# Nanobody design against a TatD family DNase

The target is a TatD DNase family protein from Oceanospirillaceae, possibly a single domain of it.

Target sequence: MAGLQIIDSHCHLDFPVFDAIRQQVVQSAQSAGVRHIVIPAVTYQGFQRVIDTASLYPHVSFALGLHPCFMQEHQLSDLERLAEYIESQPVCAVGEIGLDFYLDGYDSVAQISLLKAQLKIAKEYQLPVLLHVRKAHDIMLKTLREISFEQGGIVHAFSGSAAQAARYIQMGFKLGFGGVVTYPRANKIRHLAKTLPLDSIVLETDSPDMPLYGRQGEPNQPVFVVDVLKEVAGLRPETIEAIAAITTANATRLLKLDGA

The binding site consists mostly of loops, where charged residues lie among aromatic and aliphatic ones. The binder is a nanobody, numbered sequentially along its chain rather than by an antibody scheme.

Starting nanobody: QVQLQESGGGLVQAGGSLRVSCAASGRSDGLLLNAWFRQAPGKEREFLAAMLSLIEIQYGDSVRGRFTISRDYAKNSVDLQLDGLRPEDTAVYYCAAGDEDAEVQDPDEYDYWGQGTQVTVSS

The predicted pose of the binder on its target:
């Protein structure tokens, strides 16, 4: 894969599992052609750690947001803090935000309220969003429409239908594909990766989570976005070089990444 | 060709704890949804827990708050920590794997099953 340039558009590089090995993880990714990594935050308490982690390495950008899977850790004042950080820091997106109706005992009203507040912040500051959506695509699409959200973003680890994908694309969203695409029985996700417009696709790992097929015994890492690229290329008629270039351009243009 | 193997069962007194582990071996197609069920004699398989990702987890009503599903990278396993055990928790514990779109609590939606590990809770 000499000369390929790829972006991991969704990587929790700041998570503690990486503390002892983070420099090696970043160096391995860079050596393999991963030219940019995007870190989304999950809680206010983690914002400074995300910023500090990104500052240690070239070509690492970050998003700030309040994740729907961490509702018990969020306070109303965290929204004010988010806005303050956006004003003072080079945030590339508001994220990770969204809806997760897979969670045990989820509170859909609370999640939707938090999502709406963060979409309004993103709209005010003209930032794209990084979306987590599980079992809630129709409600996410409805919410985006009600807010008249025009800033676009990434639906990370896309798991919706082709019809839902088309609606996101019409609203200026890119669709994220990661390690799930490498699983032979992931027929729905593989079909979407094969058939969706290439200019709507971005690549990711969601590290340390979502290990690739054959790597379930180890934490995922951004270097493995190269294997995601290889799998997508095996499903599509475009060359691996074209897929790498177009998916990289998709993320770079959307998130306004420097040096990407 | 996924082969799932449970371990860690045994005899424990009421109020005690056990950890059961589910290791995958062979050429795993890596089905994303991992779950634990149990079956007491003469009863249907009962859903205990499922893990779609490190954070997207479901629990059965009877075990919520007492059992914890997690991934152990060192053992390459999906584990179920059984706390606050009661005699009615006595059963064969099975791990299973299925598609991410499976109806999580329906055992018929899982493609792969282990052979089971016996957990016996004495009074």

All structures and binding changes here are computed, not measured in the lab. Each round adds mutations to the parent, the best design so far, and is compared with it. Mutations are always in the nanobody.

## L31E and L54N

Leu31 in CDR1 grazes the target's Tyr183 and Arg185. Leu54 in CDR2 rests on target Asp209 and makes a backbone hydrogen bond to it. The thing to know about this pair is that it weakens the predicted interaction. The variant has no reliable placement on the target. Losing hydrophobic surface may be the cause, but neither mutation is tested alone.

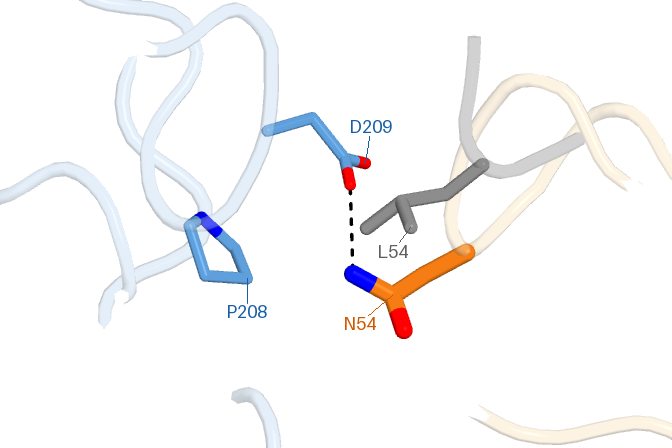
L54N near target Pro208 and Asp209, with the old side chain gray, the new one orange and target residues blue. In every panel, a dashed line is a polar contact in that particular model; only those that persist from model to model count as bonds in the text.

## L52V and D101Y

Leu52 in CDR2 lies against the target's Tyr102 and Arg134, while Asp101 in CDR3 just reaches target Lys188. In this variant, the modelled interaction is greatly weakened. No dependable binding mode emerges. Valine may be too short for leucine's place, or tyrosine too bulky for aspartate's.

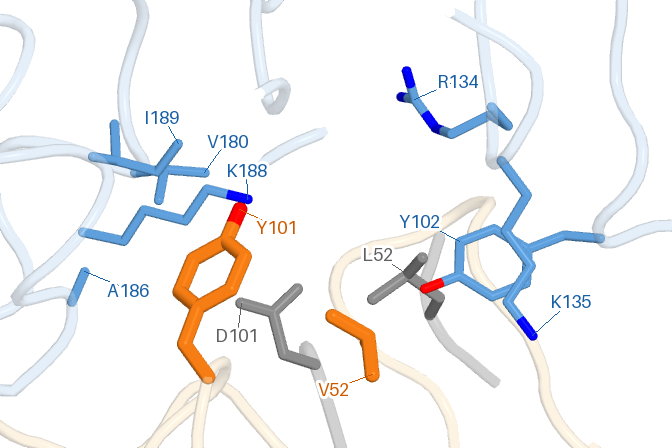
L52V and D101Y, with target residues including Tyr102, Arg134 and Lys188.

## G30L

Gly30 in CDR1 only brushes the target's Tyr183. Against the target, the G30L variant is predicted to perform better than the parent. Leu30 packs against target Arg185, and the nanobody's Ser28 gains a backbone hydrogen bond to target Gln216, although Asp99 in CDR3 loses its salt bridge to Arg185. Leucine probably covers the nonpolar stem of the arginine and restrains a flexible loop. G30L carries forward.

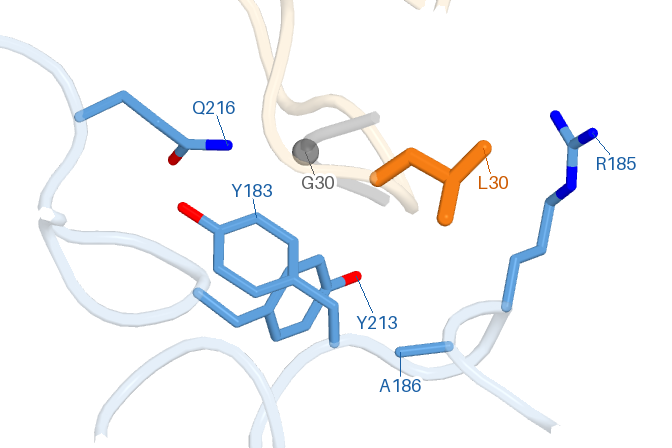
G30L among target Tyr183, Arg185, Tyr213 and Gln216.

## D29P and E100G

Asp29 in CDR1 sits against the target's Pro184 and Arg185, hydrogen bonding to the Arg185 backbone and to Tyr213. Glu100 in CDR3 grazes target Arg134. The pair weakens the predicted interaction, so the parent stays. The nanobody shifts: Pro29 meets target Tyr213 and Gln216, Gly100 makes no lasting contact, and Leu30 leaves Arg185. Proline lacks both a backbone NH and a carboxylate, which may unseat CDR1, though the glycine could contribute too.

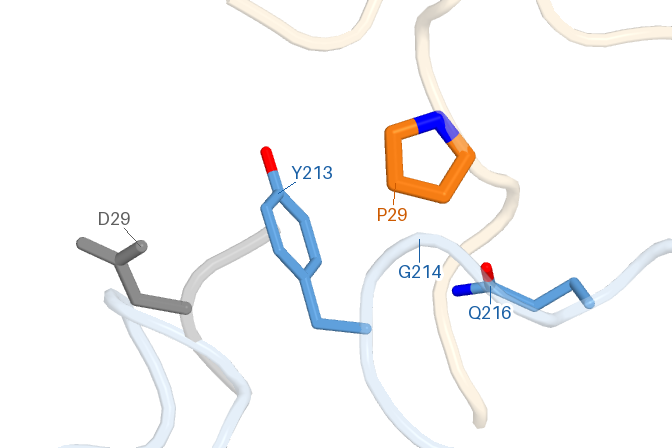
D29P near target Tyr213, Gly214 and Gln216, with the old binder laid onto the new pose.

## L52D and D101N

In the parent, Leu52 contacts the target's Tyr102, and Asp101 lightly touches target Lys135. In the double variant, the computed interaction is much weaker. Its position on the target is uncertain. Both losing variants at these positions remove the leucine and the aspartate, so either residue could be the important one.

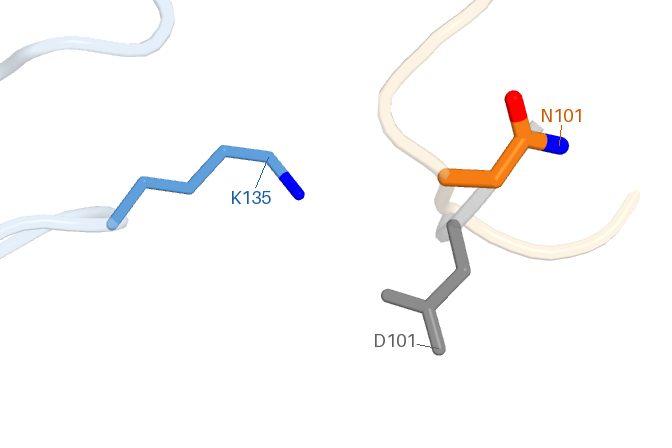
D101N near target Lys135, with the variant laid onto the parent's pose.

## R27F and D29M

Arg27 in CDR1 leans on the target's Tyr213, while Asp29 hydrogen bonds to that tyrosine and to the target's Arg185 backbone. This variant is predicted to perform far worse than the parent. It finds no convincing pose. Methionine, like proline, cannot reproduce aspartate's side-chain hydrogen bonding, a plausible shared cause, although the effect of Phe27 cannot be separated.

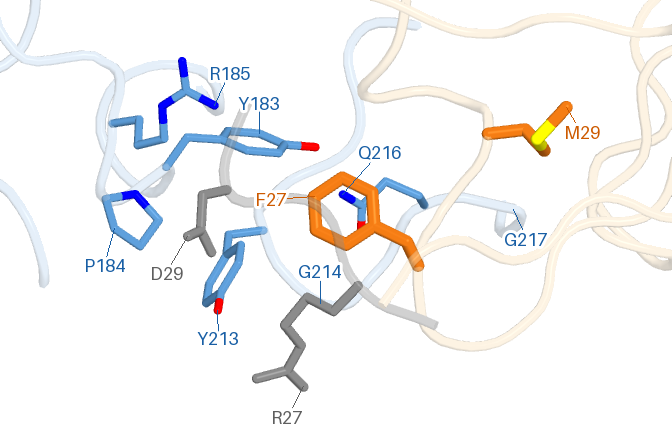
R27F and D29M near target Pro184, Arg185 and Tyr213, with the variant laid onto the parent's pose.

## D99N and E100M

In CDR3, Asp99 has no stable contact and Glu100 only skims the target's Arg134. The thing to know about these mutations is that together they greatly strengthen the predicted interaction. Asn99 brushes target Tyr102, while Met100 makes a backbone hydrogen bond to it and packs against target Val180. CDR2 also picks up the target's Phe15 and Met210. Two little-used charges are gone, and methionine probably supplies nonpolar contact that glycine could not. Both mutations carry forward.

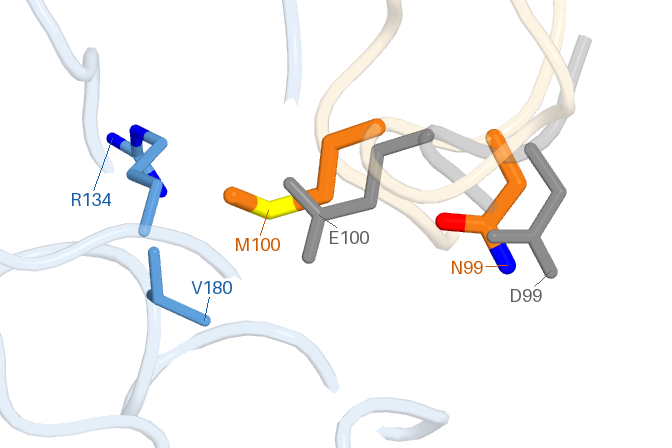
D99N and E100M, with target Arg134 and Val180.

## L31V and S53R

Leu31 now contacts the target's Tyr183, Met210 and Pro211, and Ser53 in CDR2 sits against target Asp209. In this variant, the modelled interaction is sharply weakened. Val31 loses Pro211. Arg53 forms a salt bridge with target Asp206, but the nanobody's Ile55 loses target His12 and Cys69. The long arginine may displace CDR2; a new salt bridge does not guarantee a better design.

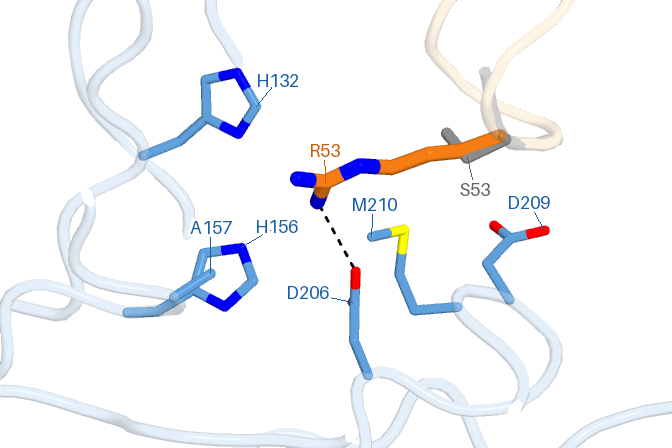
S53R among target His132, Asp206, Asp209 and Met210.

## L31P and Q58Y

Leu31 lies against the target's Tyr183, Met210 and Pro211, while Gln58 in CDR2 contacts target Leu103. Against the target, this variant is expected to outperform the parent. Pro31 packs against target Val180 and Tyr183. Tyr58 hydrogen bonds to target Asp100 and covers Tyr102 and Leu103, and the nanobody's Leu33 and Leu52 also gain contact with Tyr102. Proline may stiffen CDR1 while tyrosine fills out this patch, but their shares are unknown. Both carry forward.

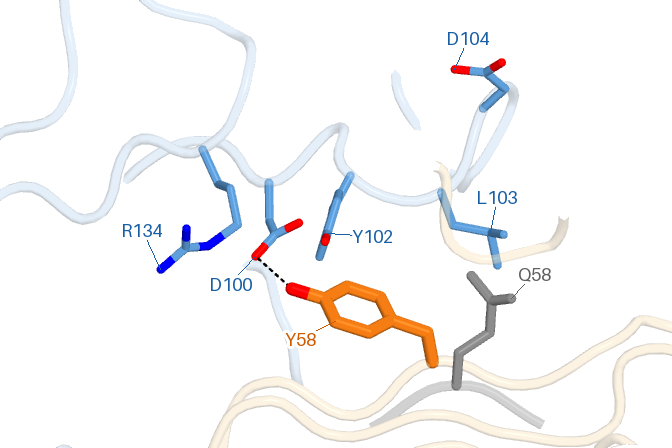
Q58Y beside target Asp100, Tyr102 and Leu103.

## Y58F and Y59I

Tyr58 hydrogen bonds to the target's Asp100 and packs against Tyr102 and Leu103, which the nanobody's Tyr59 barely reaches. These mutations weaken the predicted interaction. Phe58 keeps Tyr102 and Leu103 but loses Asp100, and Ile59 grazes target Asp104. The nanobody's Leu33 and Leu52 come off Tyr102. The missing hydroxyl is a plausible cause, though Y59I may share the cost.

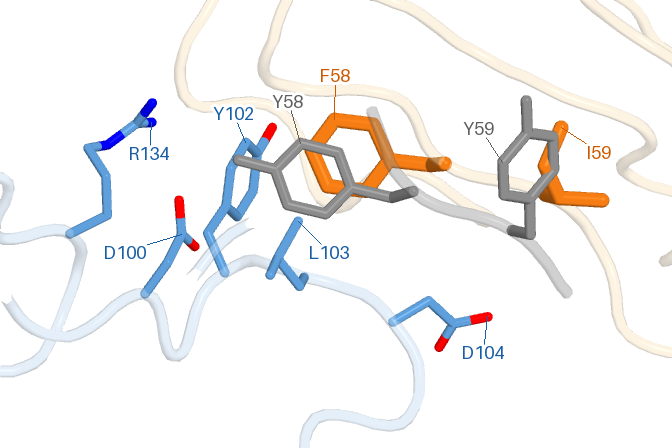
Y58F and Y59I near target Asp100, Tyr102, Leu103 and Asp104.

## Y58D and V104T

Tyr58 spans the target's Asp100, Tyr102 and Leu103, and Val104 in CDR3 also rests on Tyr102. In this variant, the computed interaction is weakened. Thr104 keeps its contact, but Asp58 retains only Leu103 and sits near target Asp104. Lost packing and repulsion between like charges probably both count.

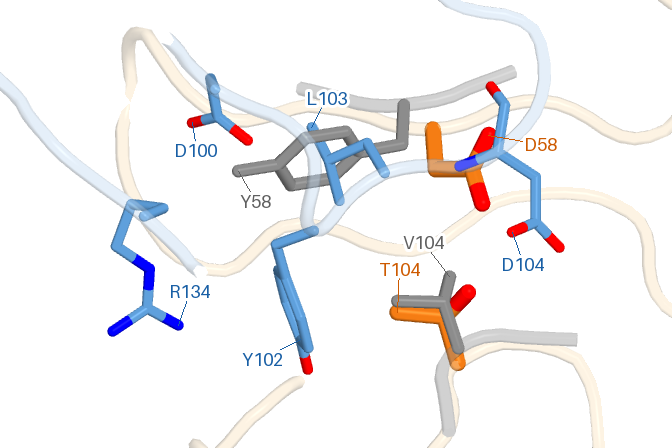
Y58D and V104T near target Tyr102, Leu103 and Asp104.

## Y58V

This round changes only Tyr58, the partner of target Asp100, Tyr102 and Leu103. The variant is predicted to perform worse than the parent. Val58 contacts target Leu103 and Asp104 but misses Asp100 and Tyr102, and the nanobody's Leu33 loses Tyr102 too. This isolates a benefit of tyrosine over valine, likely from its reach and polar tip.

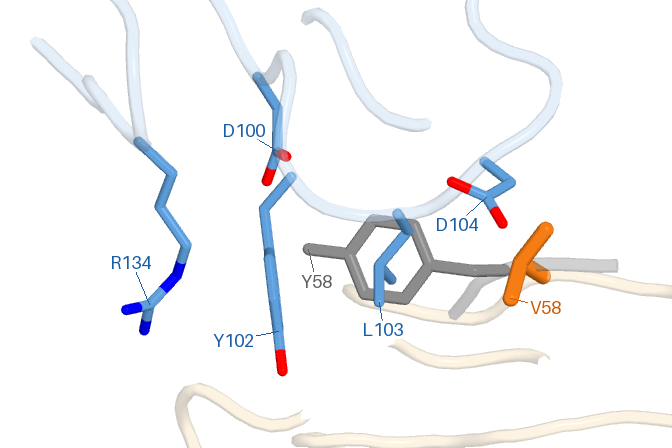
Y58V near target Asp100, Tyr102, Leu103 and Asp104.

## S53K and Y58N

Ser53 touches the target's Asp209, and Tyr58 reaches across to target Asp100. The thing to know about this pair is that it weakens the modelled interaction. Lys53 forms a salt bridge with target Asp206 while the nanobody's Ile55 loses target His12, echoing the arginine variant. Asn58 hydrogen bonds to the target's Asp104 backbone but gives up Asp100 and Tyr102. Crowding at 53 or a short side chain at 58 could be responsible.

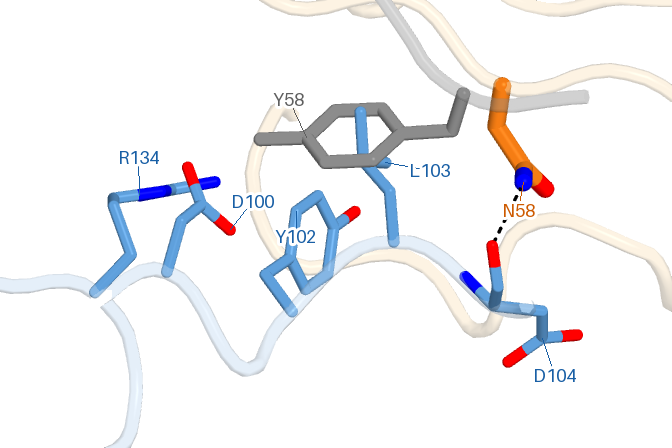
Y58N near target Asp100, Tyr102, Leu103 and Asp104.

## N99Q

Asn99 makes only glancing contact with the target's Tyr102. In the N99Q variant, the predicted interaction is essentially preserved. Gln99 touches Tyr102 just as lightly, suggesting that either neutral amide suits this peripheral position. The parent keeps asparagine.

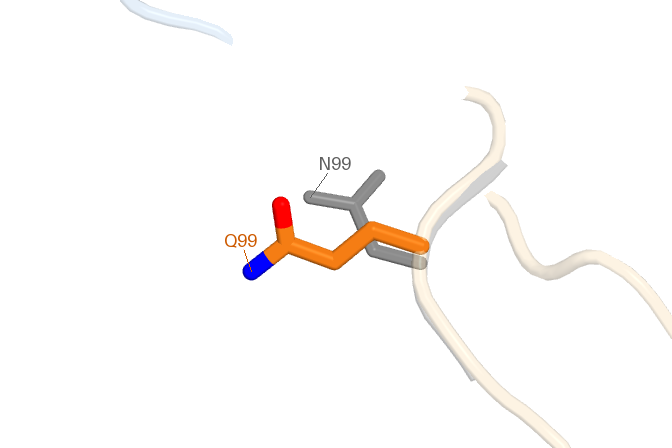
N99Q, with no target residue close enough to be drawn.

## S53T and Y58Q

Ser53 rests on the target's Asp209, and Tyr58 on target Asp100, Tyr102 and Leu103. Against the target, this variant is predicted to perform on par with the parent. Thr53 adds target Met210, while Gln58 contacts only target Leu103 and Asp104. Threonine's extra packing may offset the loss, or glutamine may be an adequate substitute; the contacts do not settle it. The parent is retained.

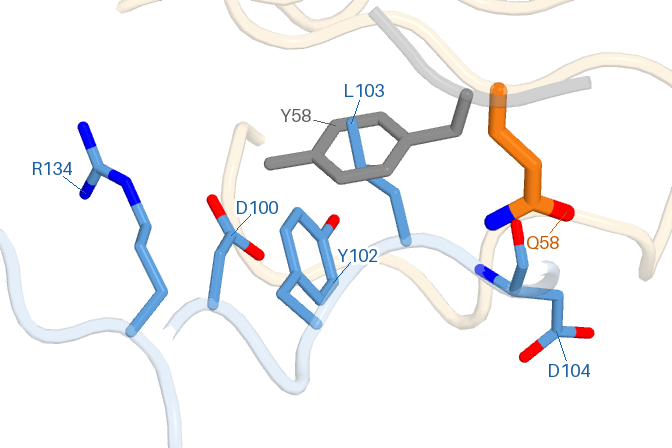
Y58Q near target Asp100, Tyr102, Leu103 and Asp104.

## The resulting design

The best design carries G30L, L31P, Q58Y, D99N and E100M. It is predicted to bind far better than the starting nanobody, with a confidently modelled interface.

Final sequence: QVQLQESGGGLVQAGGSLRVSCAASGRSDLPLLNAWFRQAPGKEREFLAAMLSLIEIYYGDSVRGRFTISRDYAKNSVDLQLDGLRPEDTAVYYCAAGNMDAEVQDPDEYDYWGQGTQVTVSS

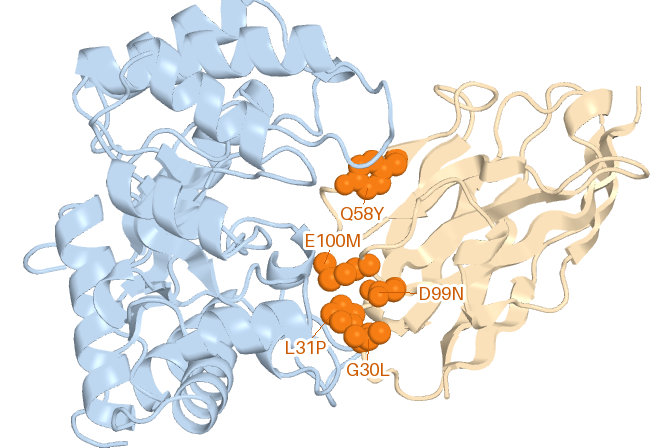
The final complex, with the target pale blue, the binder pale orange and side chains that differ from the start as orange spheres.

## What the target wants

In CDR1, the predictions favor Asp29 for hydrogen bonding to the target's Arg185 backbone and Tyr213, followed by nonpolar Leu30 and Pro31 against target Arg185, Tyr183 and Val180.

In CDR2, they favor hydrophobic Leu52 against target Tyr102 and Arg134, Leu54 against Phe15 and Asp209, and a small residue at 53, serine or threonine. Ile55, never mutated, nestles among target His12, Phe15, Val42, His67 and Phe70. Tyrosine suits position 58 by combining ring packing with a hydrogen bond to target Asp100, although glutamine paired with Thr53 does about as well.

In CDR3, they favor a neutral amide at 99 together with methionine at 100, beside target Tyr102.

The predictions disfavor long positive side chains at 53; valine, aspartate, asparagine or phenylalanine at 58; and replacing the nanobody's Asp29, Leu52, Leu54 or Asp101. Apart from Y58V, these warnings come from paired mutations, so the individual blame remains an inference.